# Swapping side chains on a minibinder for RsfS

The target is ribosomal silencing factor RsfS from Aminobacteriaceae: MSDKKELVNQYMFLLDALADKRGLDITLMDLGEKSTISDTFILVTANSDIHMGTLLNATEEALDKKGVSSIIEGRNSTQWCLIDAGNIVIHIFSRKGREFYHLEKVWGDCPSYSYEYLD

The starting design is a 73-residue minibinder: NEEEEEEEEEEILEEVREARDEALEELRGDEDAQEVLRMLYNWVMRRYGERGEARRAKEIFSRLVAMFREQLQ

In silico complex, binder last:
Amino acid sequence: MSDKKELVNQYMFLLDALADKRGLDITLMDLGEKSTISDTFILVTANSDIHMGTLLNATEEALDKKGVSSIIEGRNSTQWCLIDAGNIVIHIFSRKGREFYHLEKVWGDCPSYSYEYLD
Amino acid sequence: NEEEEEEEEEEILEEVREARDEALEELRGDEDAQEVLRMLYNWVMRRYGERGEARRAKEIFSRLVAMFREQLQ
Repeated sequence: MSDKKELVNQYMFLLDALADKRGLDITLMDLGEKSTISDTFILVTANSDIHMGTLLNATEEALDKKGVSSIIEGRNSTQWCLIDAGNIVIHIFSRKGREFYHLEKVWGDCPSYSYEYLD
Repeated sequence: NEEEEEEEEEEILEEVREARDEALEELRGDEDAQEVLRMLYNWVMRRYGERGEARRAKEIFSRLVAMFREQLQ
């Protein structure tokens, strides 16, 4: 069984929670195989400040249901906030922030999976 | 030995702080980008720097700073 499919399945509860709240461009990045970073990123785009808050709350609720503690950085940011849940970090961007920072390119040598193309 | 490792760790963390200050100066006039940079610095330090992983903190933060510099070009 592929390690990639197992990683996606492991975090599907987060991907589904973000999709349920209409998160845009939901992407899972596997950083652990080829870098000194041992973890996984989920990236999602919001279309407004209110939507960023909705996605953040949905993420916190999904993690709480799994009993996973987390720390939020940049809660008041209008471009980029993140939820550090240990082995996985969820990055929430505004549209402007997603396009300006291109976080995917920073670790462009790592596998990434767009939610809309997952089975 | 532990004393040499602690000195090395602190030297590396000092380099990360200097990189932060330099990047903040380069971003003068863009308060939104400065806020993002400070958020990323805080995350990297809490996750790695404060846990004795200064080399990893430096590596990750250097990649993040390069992200900002690419956008300034």

The site on RsfS spans strands carrying E73, W80 and D84, a loop around T36 to D39, and a hydrophobic stretch from F100 to W107. The binder meets it with helices 2 and 3.

Every structure and outcome here is predicted by computation, and none is measured. Each mutant swaps binder residues in the current lead, the best design so far, and is compared with it.

## R56K and Q71R

On helix 3, R56 hydrogen-bonds to the backbone of target T36, and Q71 to that of target F100. Swapping them for lysine and arginine is predicted to be tolerated, with no real gain, so the starting design remains the current lead.

K56 has no lasting contact, while R71 keeps the backbone bond and also reaches target Y101. The swaps may offset each other, or both may matter little.

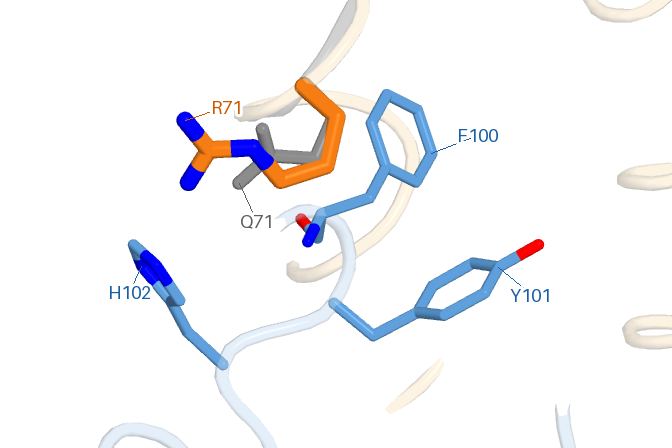
Q71R near target F100 and Y101, with the old side chain gray, the new one orange and target residues blue. Each close-up shows one of several predicted models, with close polar atoms joined by dashes; the description keeps to bonds found in a majority of the models.

## R47Y and R63F

Two arginines become aromatic. R47, on helix 2, forms salt bridges with target D39 and D84, while R63, on helix 3, lies against target V106 and W107 and bonds to the V106 backbone. The pair is computed to be strongly unfavorable and is dropped.

The binder can no longer be placed reliably on the target. Losing a positive charge beside two aspartates is a plausible cause, but the swaps cannot be judged separately.

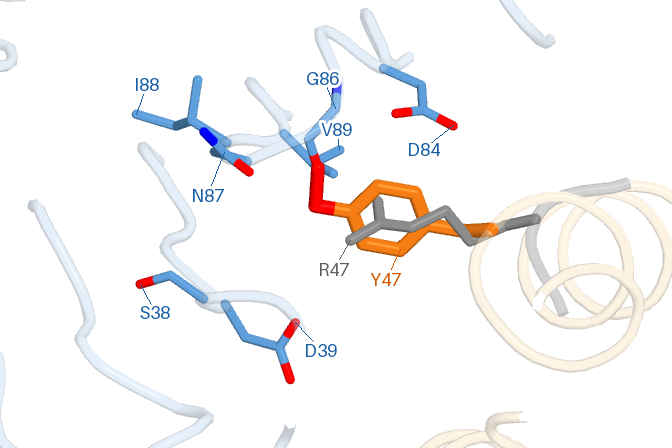
R47Y with target D39, D84 and G86.

## E53L

Leucine replaces E53, a binder loop residue with no consistent target partner. The result is computed to be neutral, and the current lead stays.

L53 meets target I37, and binder R63 gains a salt bridge to target D109. Added contacts do not necessarily make a better design.

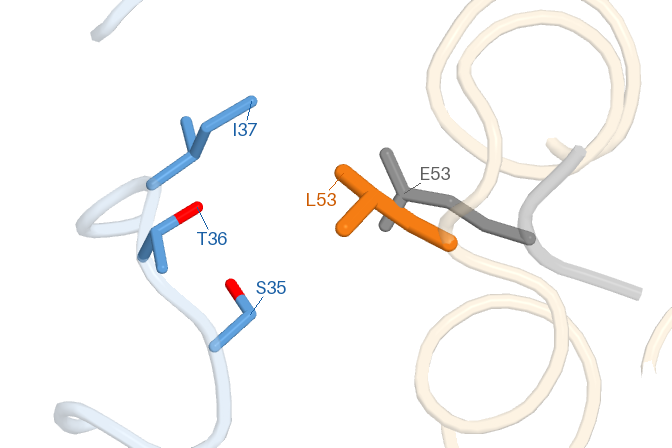
E53L beside target S35, T36 and I37.

## W43K

W43, on helix 2, rests against target F41, E73, L82, D84 and V89 and hydrogen-bonds to D84. Lysine here is predicted to be severely damaging and is not kept.

K43 forms a salt bridge with target D84, but the binder shifts, and its V36, M39 and R46 lose touch with target Y101, W80 and I71, respectively. A thin, charged chain probably cannot seat the helix as a broad ring does.

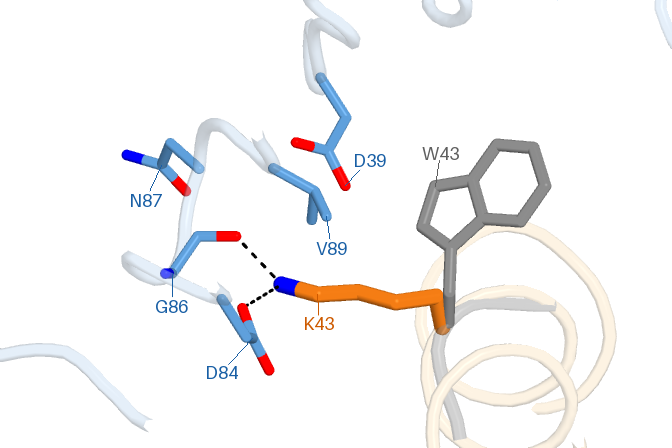
W43K near target D84, G86 and V89, with the old binder overlaid on the new pose.

## I60Y

On helix 3, I60 touches target I37 and W107. Tyrosine is predicted to be tolerated, though it does not displace the current lead.

Y60 keeps target W107, reaches L31 and hydrogen-bonds to D39. There seems to be room for a ring here, but little reward for it.

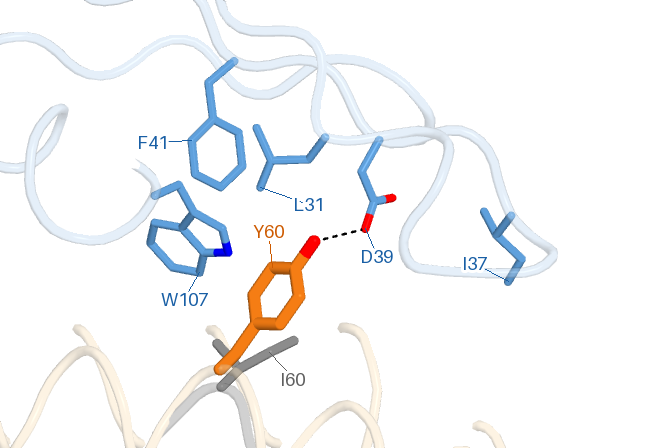
I60Y among target L31, D39 and W107.

## E35S and R63W

Serine replaces E35, which grazes target N76 and S77 from helix 2, and tryptophan replaces R63 beside target V106 and W107. This mutant is computed to be unfavorable and is set aside.

S35 has no stable partner. W63 keeps both neighbors but lacks the backbone hydrogen bond, and binder L64 loses target W107. Those losses could explain the result, although E35S may contribute.

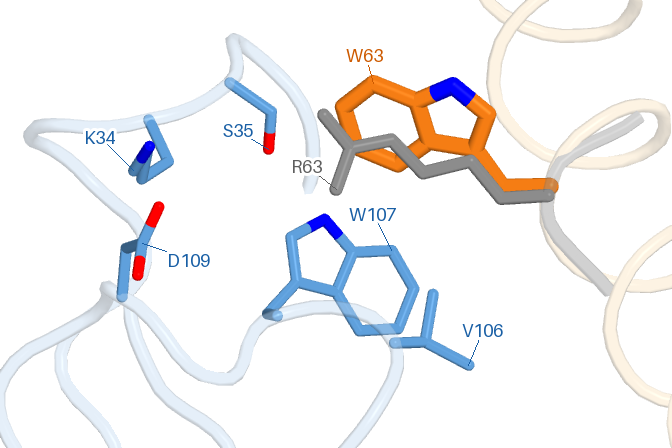
R63W beside target V106, W107 and D109.

## V36H

V36, on helix 2, sits against target W80 and Y101. Histidine is predicted to be advantageous, and this mutant becomes the current lead.

H36 retains both aromatic neighbors, adds target Q79 and hydrogen-bonds to Y101. A polar ring likely suits this spot because it can both lie against aromatics and pair with a tyrosine hydroxyl. Binder R46 and R47 also gain polar contacts, while W43 gives up some contacts, including its bond to target D84.

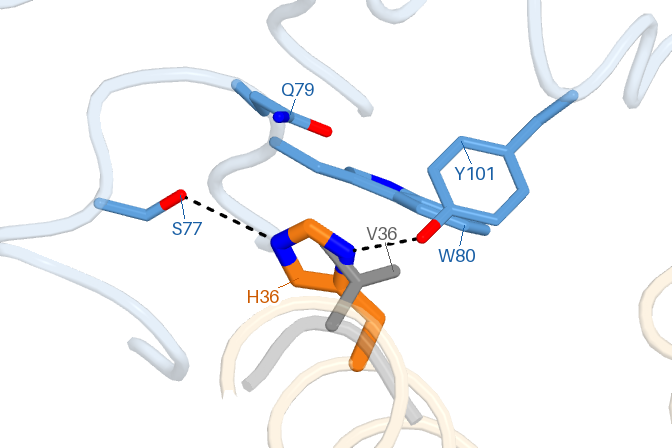
V36H with target Q79, W80 and Y101.

## D32P and R63F

D32, on helix 2, only brushes target Q79 and Y101. It becomes proline, while R63, bonded to the backbone of target V106, becomes phenylalanine. The combination is computed to be highly unfavorable, so the current lead stands.

P32 makes no lasting contact. F63 nestles among target Y101, L103, V106 and W107 without the backbone bond, and binder H36 no longer leans on target Y101. Either that rearrangement or proline's constraint on the helix could be responsible.

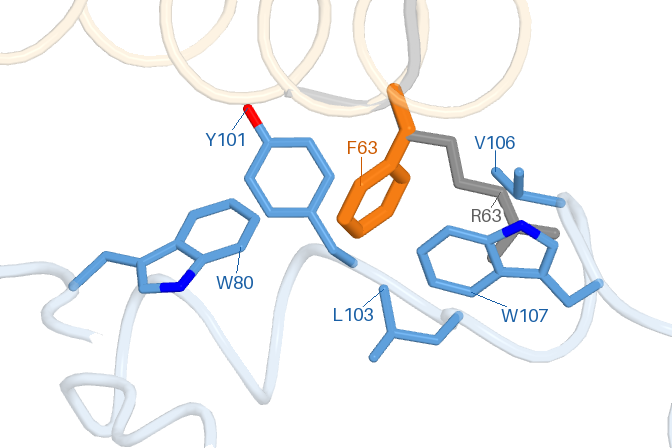
R63F near target Y101, L103, V106 and W107, with the old binder overlaid on the new pose.

## A33V and W43H

On helix 2, valine replaces A33, which skims target Y101, and histidine replaces W43, now against target F41, D84 and V89. Together they are predicted to be very damaging and are discarded.

V33 reaches target F100, while H43 touches target L82 and V89 but not F41. As with lysine, the loss of tryptophan's large surface is a likely cause, though A33V is not ruled out.

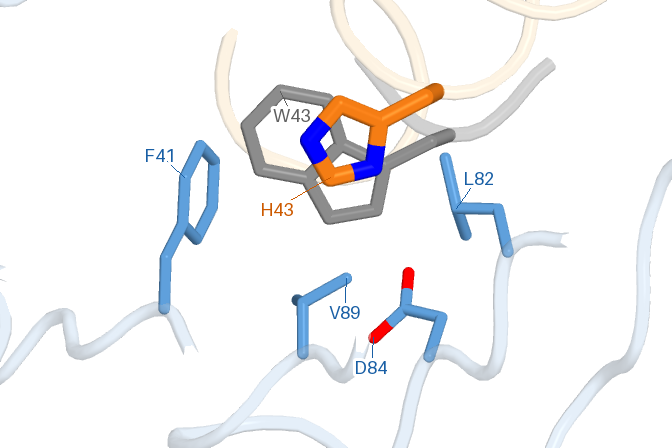
W43H among target F41, L82, D84 and V89.

## I60V and Q71A

Two helix 3 side chains shrink: I60, which touches target W107, and Q71, which touches target F100 and bonds to its backbone. The mutant is computed to be favorable, and both swaps join V36H in the current lead.

V60 and A71 keep those neighbors, but the hydrogen bond goes, as does binder Y48's contact with target I37. The contacts do not explain the gain. Alanine's preference for helices might help, but neither swap can take the credit alone.

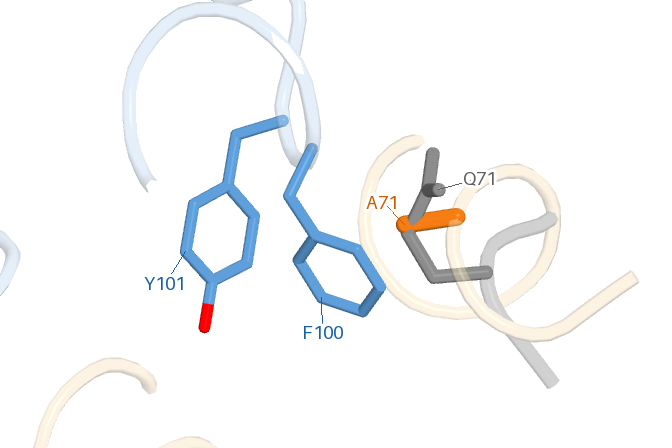
Q71A beside target F100 and Y101.

## E4L

E4 lies on helix 1 and does not engage the target. Leucine is predicted to be tolerated, without benefit, and is not adopted. L4 is just as detached, which probably explains the result.

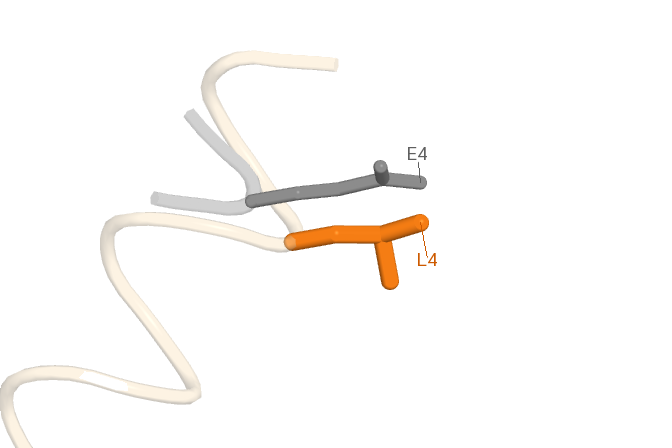
E4L, with no target residue close enough to draw.

## A33M and K58I

Methionine replaces A33, at the edge of target Y101, and isoleucine replaces K58, a helix 3 residue without a target partner. The outcome is computed to be neutral, leaving the current lead unchanged.

M33 settles against target F100 and Y101, while I58 stays out of contact. Extra coverage of these rings appears to add little.

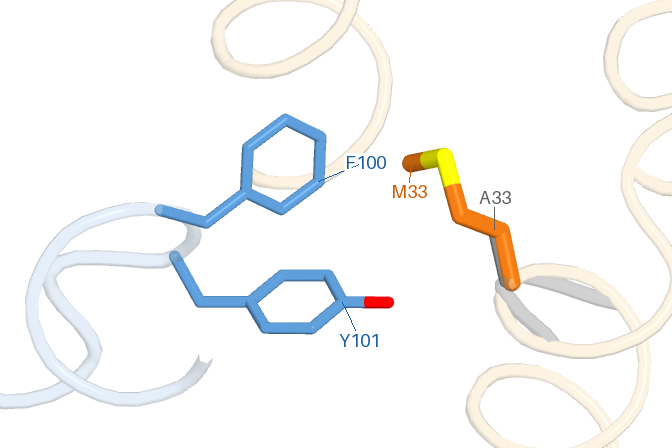
A33M next to target F100 and Y101.

## E9R and A23L

Arginine and leucine replace E9 and A23, helix 1 residues that make no regular contact with RsfS. Both together are predicted to be tolerated, with nothing gained, and neither is kept. The new side chains also miss the target, presumably the reason so little changes.

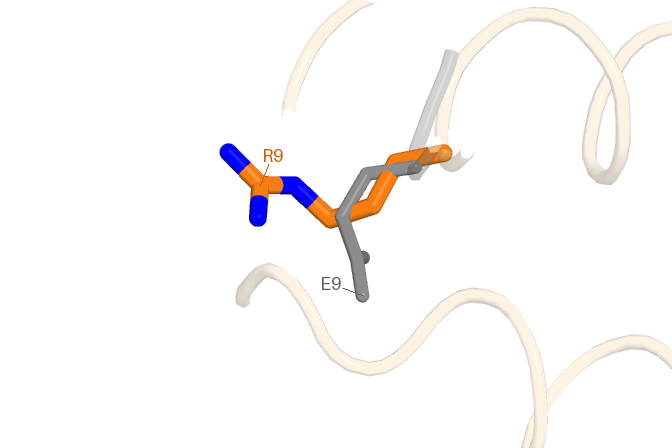
E9R, with no target residue within drawing range.

## E53L in a new background

In the current lead, E53 hydrogen-bonds to target T36. Leucine is again computed to be neutral and is left behind.

L53 trades that bond for contact with target I37, which binder Y48 also regains. The polar and hydrophobic arrangements seem about equally useful.

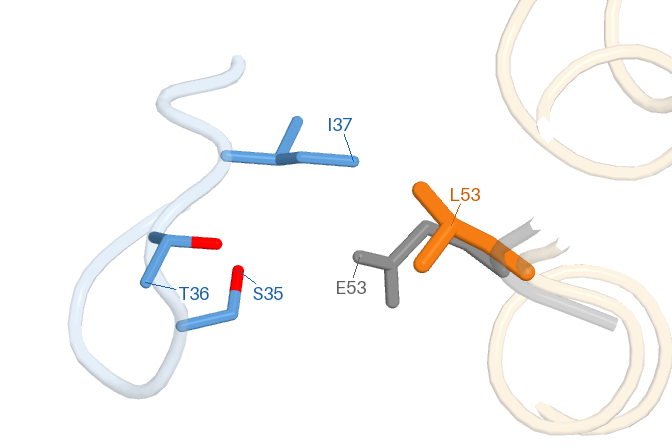
E53L alongside target S35, T36 and I37.

## H36N and A71M

H36 now hydrogen-bonds to target S77 and Y101 and lies against Q79 and W80, while binder A71 touches target F100. Changing them to asparagine and methionine is predicted to be damaging, so the current lead holds.

N36 bonds to target Q79 and Y101, M71 spans target F100 and Y101, and binder R46 loses its salt bridge to target D84. Histidine's ring may matter beyond its hydrogen bonds, or methionine may fit less well than alanine.

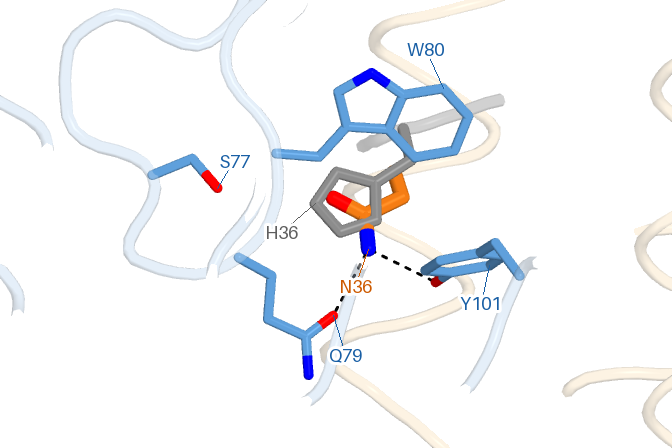
H36N with target S77, Q79, W80 and Y101.

## M39R and R46E

On helix 2, M39 covers target E73, W80 and L82, while R46 touches target I71 and forms salt bridges with E73 and D84. Swapping in arginine and glutamate, respectively, is computed to be strongly unfavorable, and neither is retained.

R39 keeps only target E73, and E46 has no steady partner. Lost hydrophobic contact and an acid facing acidic residues could both contribute.

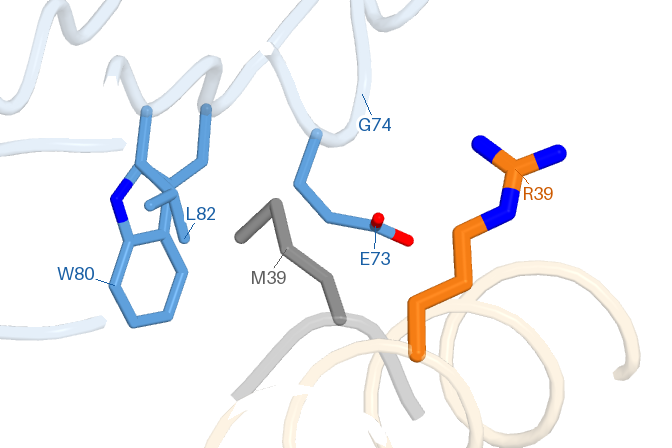
M39R near target E73, W80 and L82.

## R46Y

Here R46 alone changes, putting tyrosine in place of the partner of target I71, E73 and D84. The swap is predicted to be damaging and is dropped.

Y46 touches target I71 and D84 but cannot form salt bridges. Together with the R46E mutant, this suggests that positive charge matters here.

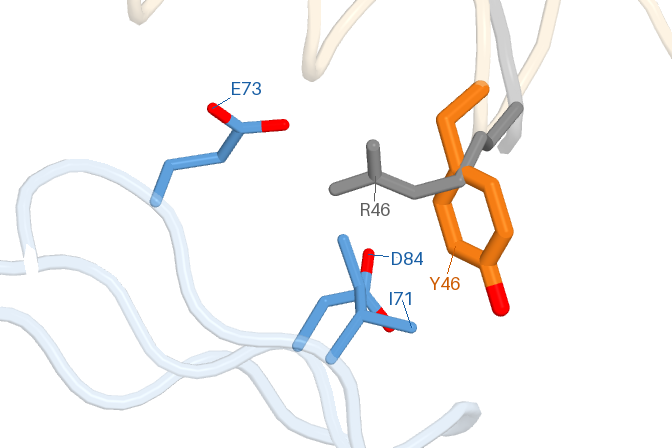
R46Y beside target I71, E73 and D84.

## The final design and what RsfS wants

The best design carries V36H, I60V and Q71A: NEEEEEEEEEEILEEVREARDEALEELRGDEDAQEHLRMLYNWVMRRYGERGEARRAKEVFSRLVAMFREALQ

It is computed to be far more favorable than the start, and its interface is predicted with confidence.

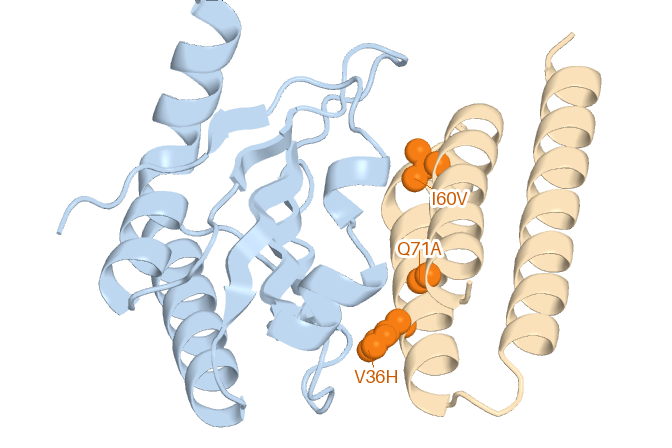
The final complex, with the target pale blue, the binder pale orange and the changed side chains as orange spheres.

On binder helix 2, the predictions favor histidine at 36 beside target W80 and Y101, tryptophan at 43 over target F41 and V89, and arginine at 46 facing target E73 and D84. Paired swaps suggest, less directly, keeping hydrophobic M39 and positive R47.

On helix 3, binder L64, M67 and F68 meet the target's hydrophobic stretch, though they go untested. The predictions favor compact valine and alanine together at 60 and 71. They also lean toward arginine at 63, since every mutant with an aromatic there fares worse, albeit always with a second swap.

Swaps away from the interface offer little. The changes to avoid, by these predictions, are shrinking binder W43 and trading the arginines at 46, 47 and 63 for aromatic side chains or, at 46, an acidic one.